Student: Which surface does this minibinder cover on its target, a glutathione peroxidase from Gammaproteobacteria?

The target sequence is: MMHVHEYMFRSIRGVTLSLERWTGQPLLLVNTASESQFAHQLRKLQELNQEYMPSGLIVLGIPCNDFGDKEPLDGDDLDAHYWDTHRVNFPITEKVEIIGPRPHPLFIALREEYSNDILPTGNFFKYLFDREGDLLEHWPSEIEPDDSAVHHQIERNVSSWYL

The starting binder is: MLERLRAMSLEELKAFFERRIEENRLPPEVIAAHNAFRNNLEQIRAADRDPDALSPQSRALRDRIIEAHYRRVQAAIEAAR

A model of the two together, with the target as the first chain:
């Protein structure tokens, strides 16, 4: 059984980003693409971050070019674009592959545990993991971060912090 | 108190909360919440273009995280009495 906090990335600035640091915190993982028709969702994800980070939610953006070549930038240019254009301050990883020849281990494990149907088929799929690192819910591109279904699931999982 | 906390450096905030947690022998879940608090403030500082001068967005988030953590620690102290 996969537990999301056991995985590691490199950050968009190239340093180690171990999800283990957020053990015990729910995580909203989103594959992103800054040139996608859904790129407006980055601002909405920042709004979720502003609302729920004080309650323990971690939003994690994972840039990926696999779905229509909508994330072409690399390195410092990618970092500058995310900051300058979208003003995000939640964690962003280096660009990874999800369905390419060398998928990130998290997505290999996700597929193995839940089948191919769980993987993103487009940009801005959203995966909510609970405090123990288990997948609770996922949403396709068309479900916006400000959708009441997304908020409802987040609120159910952050509220246990205060009890 | 919150105005004072908002004016503190990250290092001062860590010391303030660690002292309160230790002095009141607060339980492991509060220690875990404090680890999350530290990691969240480090993330906010690291994500900003200028870590020495936070943007208004990052400052607002920082202030809300400080307030939430203070309230949680205070509630835990009251529950321990």
């Amino acid at each position: 059984m996969m537990h999301v906090h056991e995985y590691m990335f490199r950050s968009i600035r190239g340093v180690t980003l171990s999800l283990e640091r957020w053990t015990g915190q729910p995580l909203l993982l989103v594959n992103t693409a800054s040139e996608s028709q859904f790129a407006h969702q980055l601002r909405k994800l920042q709004e979720l971050n502003q609302e729920y980070m004080p309650s323990g939610l971690i939003v994690l953006g994972i840039p990926c070019n696999d779905f229509g070549d909508k994330e072409p930038l690399d390195g410092d240019d990618l970092d500058a674009h995310y900051w300058d254009t979208h003003r995000v301050n939640f964690p962003i990883t280096e660009k990874v592959e999800i369905i390419g020849p060398r998928p990130h281990p998290l997505f290999i494990a996700l597929r193995e545990e839940y089948s191919n149907d769980i993987l993103p088929t487009g940009n801005f799929f959203k995966y909510l993991f609970d405090r123990e690192g288990d997948l609770l819910e996922h949403w396709p591109s068309e479900i916006e971060p400000d959708d009441s279904a997304v908020h409802h699931q987040i609120e159910r999982n952050v509220s246990s912090w205060y009890l | 108190m919150l105005e004072r906390l908002r004016a503190m450096s990250l290092e001062e905030l860590k010391a303030f909360f660690e002292r309160r947690i230790e002095e009141n022998r607060l339980p492991p879940e509060v220690i875990a919440a404090h680890n999350a608090f530290r990691n969240n403030l480090e993330q906010i500082r690291a994500a900003d273009r200028d870590p020495d001068a936070l943007s208004p967005q990052s400052r607002a988030l920082r202030d809300r995280i400080i307030e939430a953590h203070y309230r949680r620690v205070q509630a835990a102290i009251e529950a321990a009495r």

Tutor: It covers a patch of helices and loops, with target Met53 and Pro54 amid Arg13, Arg21, Trp83, Asn89 and Trp161. The binder meets it with its third and fourth helices and the loop between them. All structures and mutation effects here are inferred from computational predictions, not measured.

Student: What does p.Ile65Leu do in the binder's fourth helix?

Tutor: It is predicted to be tolerated, with no real change. Leucine rests against target Met53 and Pro54 just as isoleucine does. The starting binder remains the parent sequence, the best so far, on which the next candidate is built.

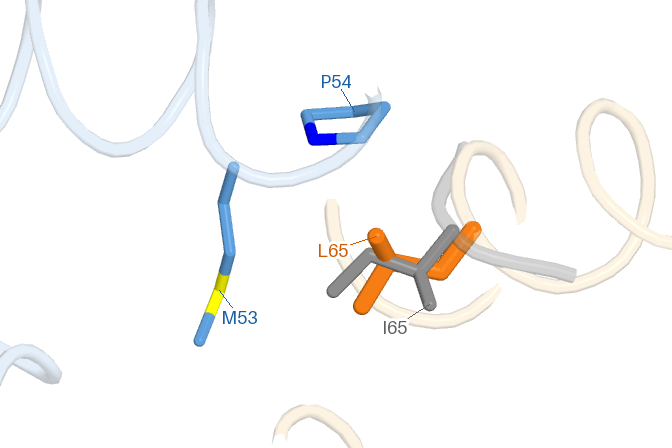
The p.Ile65Leu site, with the old side chain gray, the new one orange, and target Met53 and Pro54 blue. These views use one predicted model apiece and draw its polar contacts as dashes; the text counts only contacts that most of the models share.

Student: And p.Asn40Ser, in the third helix?

Tutor: That is expected to help. Asparagine touches target Met53 and hydrogen-bonds to its backbone, while serine keeps only the packing. A smaller side chain may fit well enough to outweigh the lost bond. This candidate becomes the parent sequence.

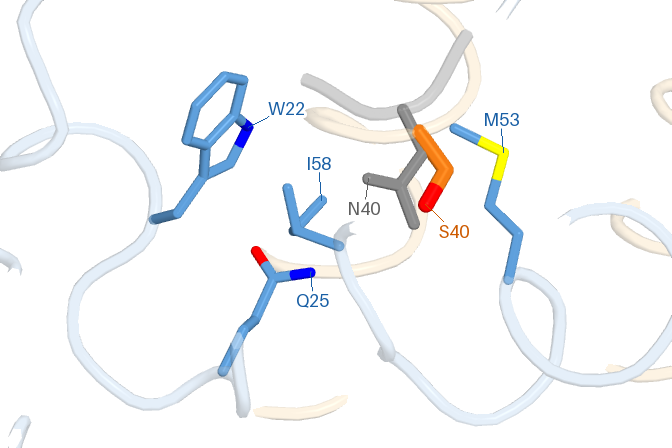
The p.Asn40Ser site beside target Trp22, Gln25, Met53 and Ile58.

Student: What about p.Arg49His and p.Ser55Asp in the loop, with p.Arg64Lys in the fourth helix?

Tutor: Together they are computed to be favorable. Binder Arg49 forms a salt bridge with target Asp79 but sits near the like-charged target Arg13; histidine hydrogen-bonds to both. Binder Asp55 stays against target Trp83 and adds a salt bridge to target Arg87. Lys64 exchanges a backbone bond to target Gln50 for contact with Pro54, and binder Glu42 now pairs with target Arg21. Better charge matching is plausible, though no single mutation can be credited. All three carry forward.

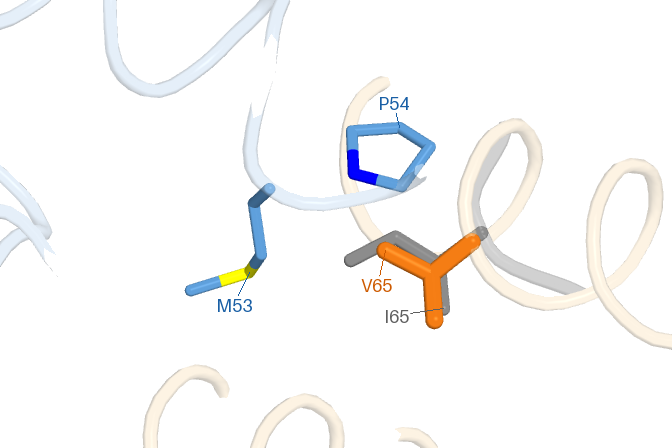
The earlier position 65, shown with p.Ile65Val.

Student: Position 65 also has a candidate that falls between those two. How does p.Ile65Val fare on the Ser40 parent sequence, before the three combined mutations enter?

Tutor: It is predicted to be tolerated, without a gain. Valine keeps isoleucine's contacts with target Met53 and Pro54. Binder Ala68 reaches Pro54, while contacts with target Trp161 and Tyr162 are lost. It is not retained, so the triple mutant is built on Ser40 alone and then becomes the parent sequence.

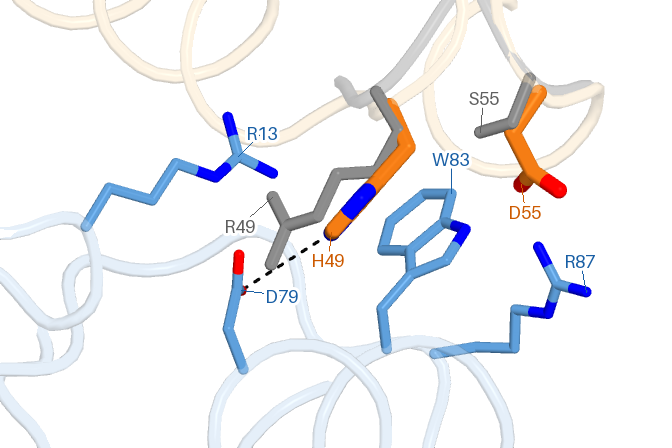
The p.Arg49His and p.Ser55Asp sites with target Arg13, Asp79, Trp83 and Arg87.

Student: How does that parent sequence take p.Ala60Glu with p.Ile65Val?

Tutor: This fourth-helix pair is predicted to be advantageous, and both are kept. Binder Ala60 has no stable contact, and glutamate only grazes target Gln50. Valine holds target Met53 and Pro54, and binder Ala68 replaces Lys64 against Pro54. These contacts do not readily explain the gain.

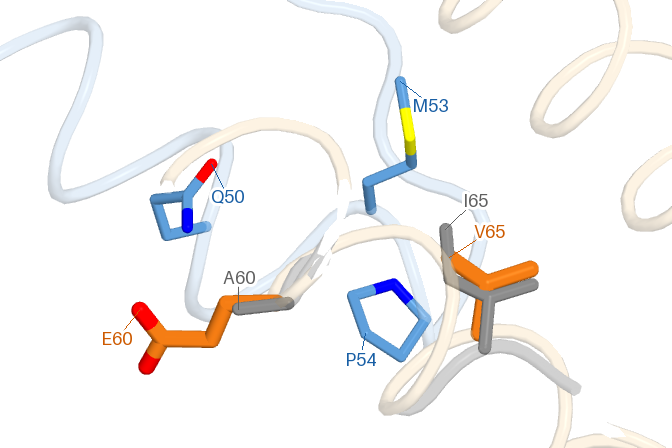
The p.Ala60Glu and p.Ile65Val sites with target Gln50, Met53 and Pro54.

Student: What follows from p.Ala46Lys in the third helix?

Tutor: It is expected to hurt badly. The backbones of binder Ala46 and Ala47 hydrogen-bond to target Arg13. With lysine both bonds disappear, as does the bond from binder Gln43 to the target Asn89 backbone. The longer side chain may prevent a close approach. The parent sequence stands.

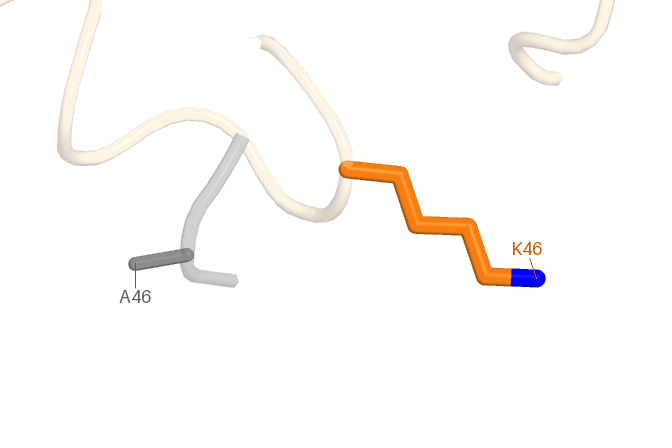
The p.Ala46Lys site, with the old binder overlaid on the new pose.

Student: And p.Ala33Leu, p.Asp48Trp and p.Leu61Tyr together?

Tutor: They are predicted to be severely damaging and are dropped. In the parent sequence, Ala33 meets target Trp161, Asp48 meets target Trp83, and Leu61 lies across target Gln50, Met53 and Pro54. Enlarging all three could crowd the interface, but this candidate cannot be placed reliably, so its contacts are unknown.

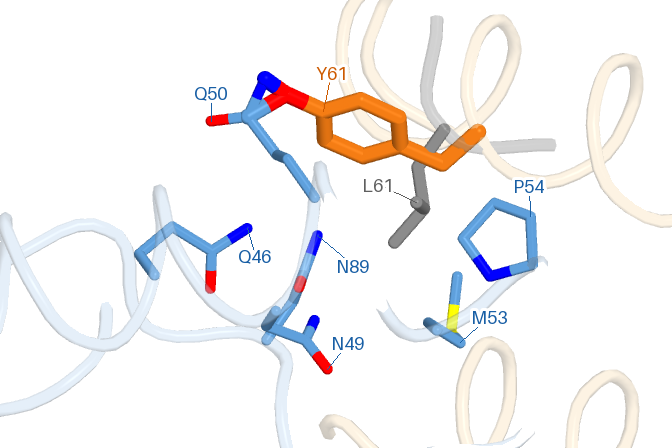
The p.Leu61Tyr site near target Gln50, Met53, Pro54 and Asn89.

Student: How about p.Ala46Leu?

Tutor: It is computed to be unfavorable, though less so than lysine, and is not kept. Leucine finds no lasting partner, and the same bonds to target Arg13 and Asn89 vanish. Since leucine is uncharged, bulk looks like part of the problem.

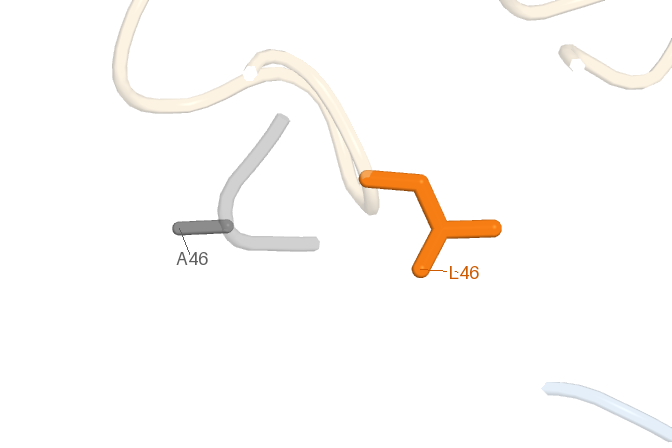
The p.Ala46Leu site, with the old binder superimposed on the new pose.

Student: What do p.Ala33Glu and p.Glu42Arg do to the third helix?

Tutor: They are expected to hurt greatly, so neither stays. Glu33 still touches target Trp161, but brings a charge to an aromatic surface. Arg42 replaces the salt bridge to target Arg21 with two neighboring positive charges. Either could contribute.

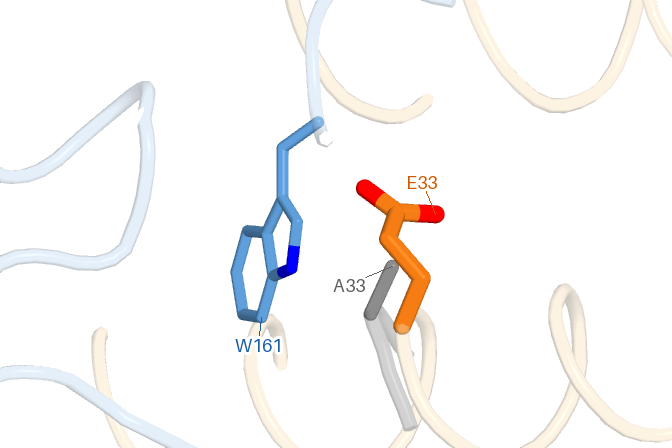
The p.Ala33Glu site beside target Trp161.

Student: What about p.Glu29Pro, p.Ile44Leu and p.Val65Leu?

Tutor: This candidate is computed to be strongly unfavorable and is set aside. Pro29 brushes target Leu163, where glutamate has no stable contact. Both leucines retain target Met53, and Leu65 retains Pro54, yet binder Asp55 loses its salt bridge and Ala68 its packing. Proline might disturb the third helix, or altered branching might spoil the fit; the contacts do not settle it.

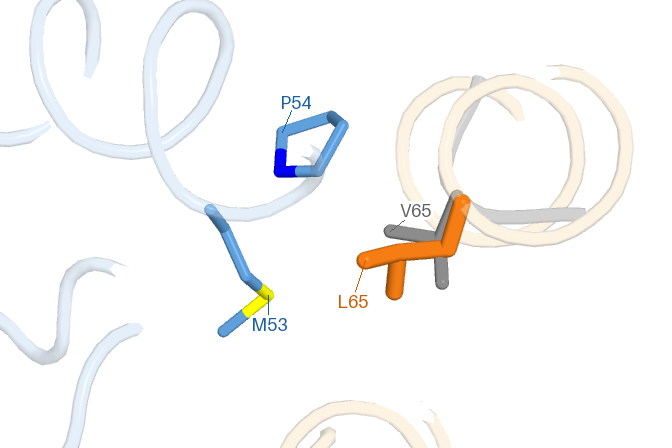
The p.Val65Leu site with target Met53 and Pro54.

Student: And p.Arg72Asp in the fourth helix?

Tutor: It is predicted to be damaging. Arginine hydrogen-bonds to the backbone of target Pro54, whereas aspartate lies against target Tyr162. The short acidic side chain cannot donate that bond, which probably matters. Arg72 stays.

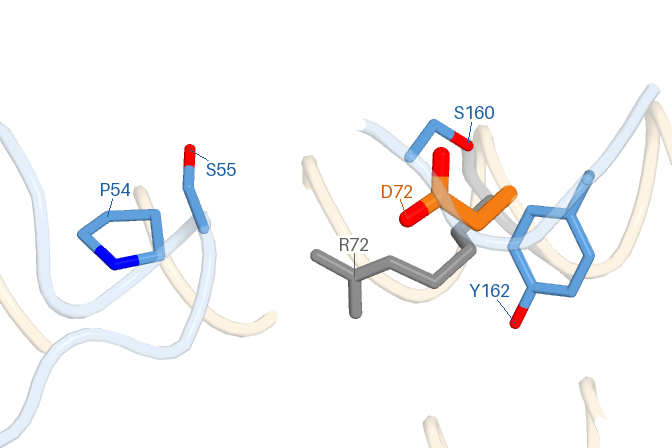
The p.Arg72Asp site with target Pro54, Ser55, Ser160 and Tyr162.

Student: How do p.Val30Lys, p.Asp48Arg and p.Leu61Met fare?

Tutor: The combination is expected to hurt. Lys30 adds a bond to the target Leu163 backbone, but position 48 gives up target Trp83 for a backbone bond to Arg13, and Met61 loses leucine's contact with target Pro54. The new bonds may not repay the lost packing. The parent sequence is unchanged.

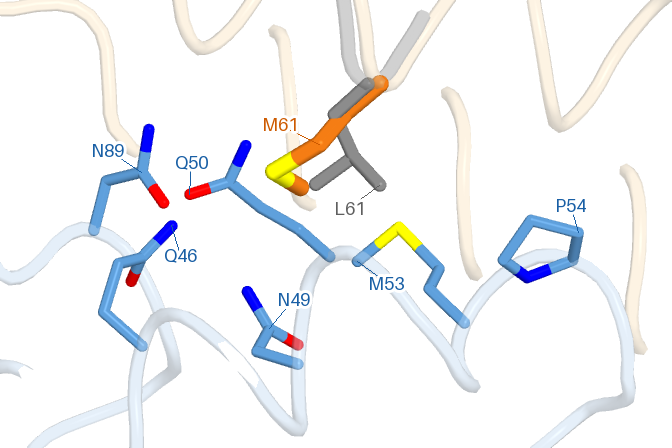
The p.Leu61Met site near target Gln50, Met53, Pro54 and Asn89.

Student: What happens with p.Ala46Val and p.His49Asp?

Tutor: The pair is computed to be unfavorable and is discarded. Binder positions 46 and 47 again lose their backbone bonds to target Arg13. Aspartate might seem a natural partner for that arginine, yet it makes no consistent contact, whereas histidine engages both target Arg13 and Trp83.

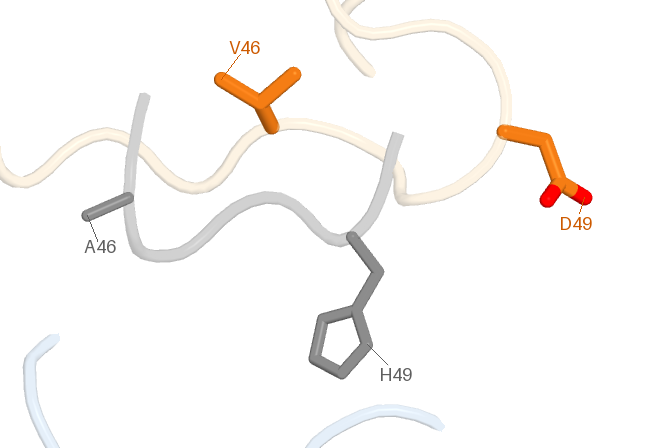
The p.Ala46Val and p.His49Asp sites, with the old binder overlaid on the new pose.

Student: And p.Glu42Trp with p.Ala47Leu?

Tutor: They are predicted to be highly damaging, and neither is retained. Trp42 leans on target Arg21 but cannot form a salt bridge. Leu47 meets target Phe90 instead of Arg13 and Asn89, and binder Asp48 leaves target Trp83. Lost charge pairing and added bulk are both plausible causes.

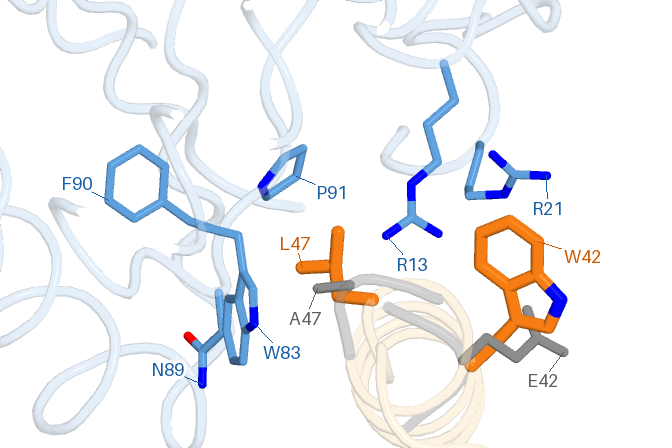
The p.Glu42Trp and p.Ala47Leu sites with target Arg13, Arg21, Trp83, Asn89 and Phe90.

Student: What about p.Glu42Leu with p.Leu61Ala?

Tutor: That is expected to hurt severely. Leu42 loses target Arg21, and Ala61 only skims target Gln50 and Met53. The binder shifts, and its Ala46 and Ala47 no longer bond to target Arg13, suggesting that the removed contacts help hold it in place. The parent sequence stands.

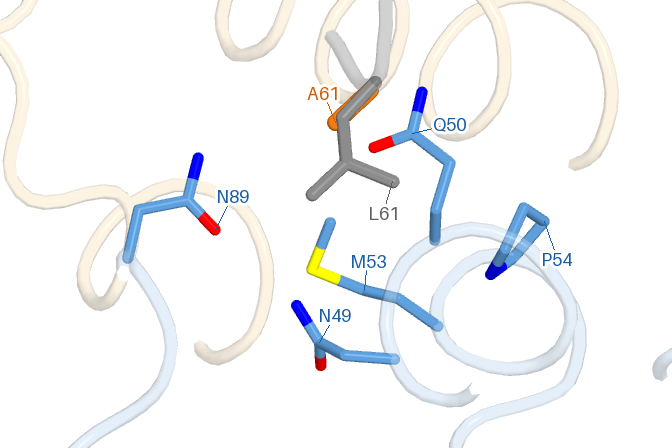
The p.Leu61Ala site near target Gln50, Met53, Pro54 and Asn89.

Student: Which design comes out best overall?

Tutor: The one carrying p.Asn40Ser, p.Arg49His, p.Ser55Asp, p.Ala60Glu, p.Arg64Lys and p.Ile65Val. It is computed to be far more favorable than the start, with a confidently predicted interface.

Its sequence is: MLERLRAMSLEELKAFFERRIEENRLPPEVIAAHNAFRNSLEQIRAADHDPDALDPQSRELRDKVIEAHYRRVQAAIEAAR

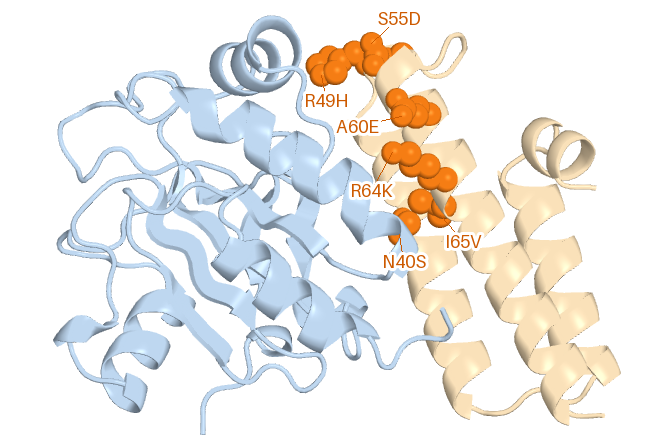
The whole final complex, with the target pale blue, the binder pale orange, and side chains that differ from the start as orange spheres.

Student: So what does this target want from a binder?

Tutor: The predictions favor aliphatic cover over target Met53 and Pro54, supplied by binder Ile44, Leu61, Val65 and Ala68, with a small serine at 40. Around that core they favor matched polar partners: binder Glu42 for target Arg21, Asp55 for target Arg87, His49 for target Arg13, and Arg72 for the target Pro54 backbone. The binder's loop rests on target Trp83, and its Ala33 and Ala36 on target Trp161.

They also favor alanine at binder position 46, where the backbone meets target Arg13, and disfavor bulk there or aspartate at 72. Enlarging 47, replacing Glu42 and changing Leu61 also look best avoided, though that evidence comes only from combined mutations.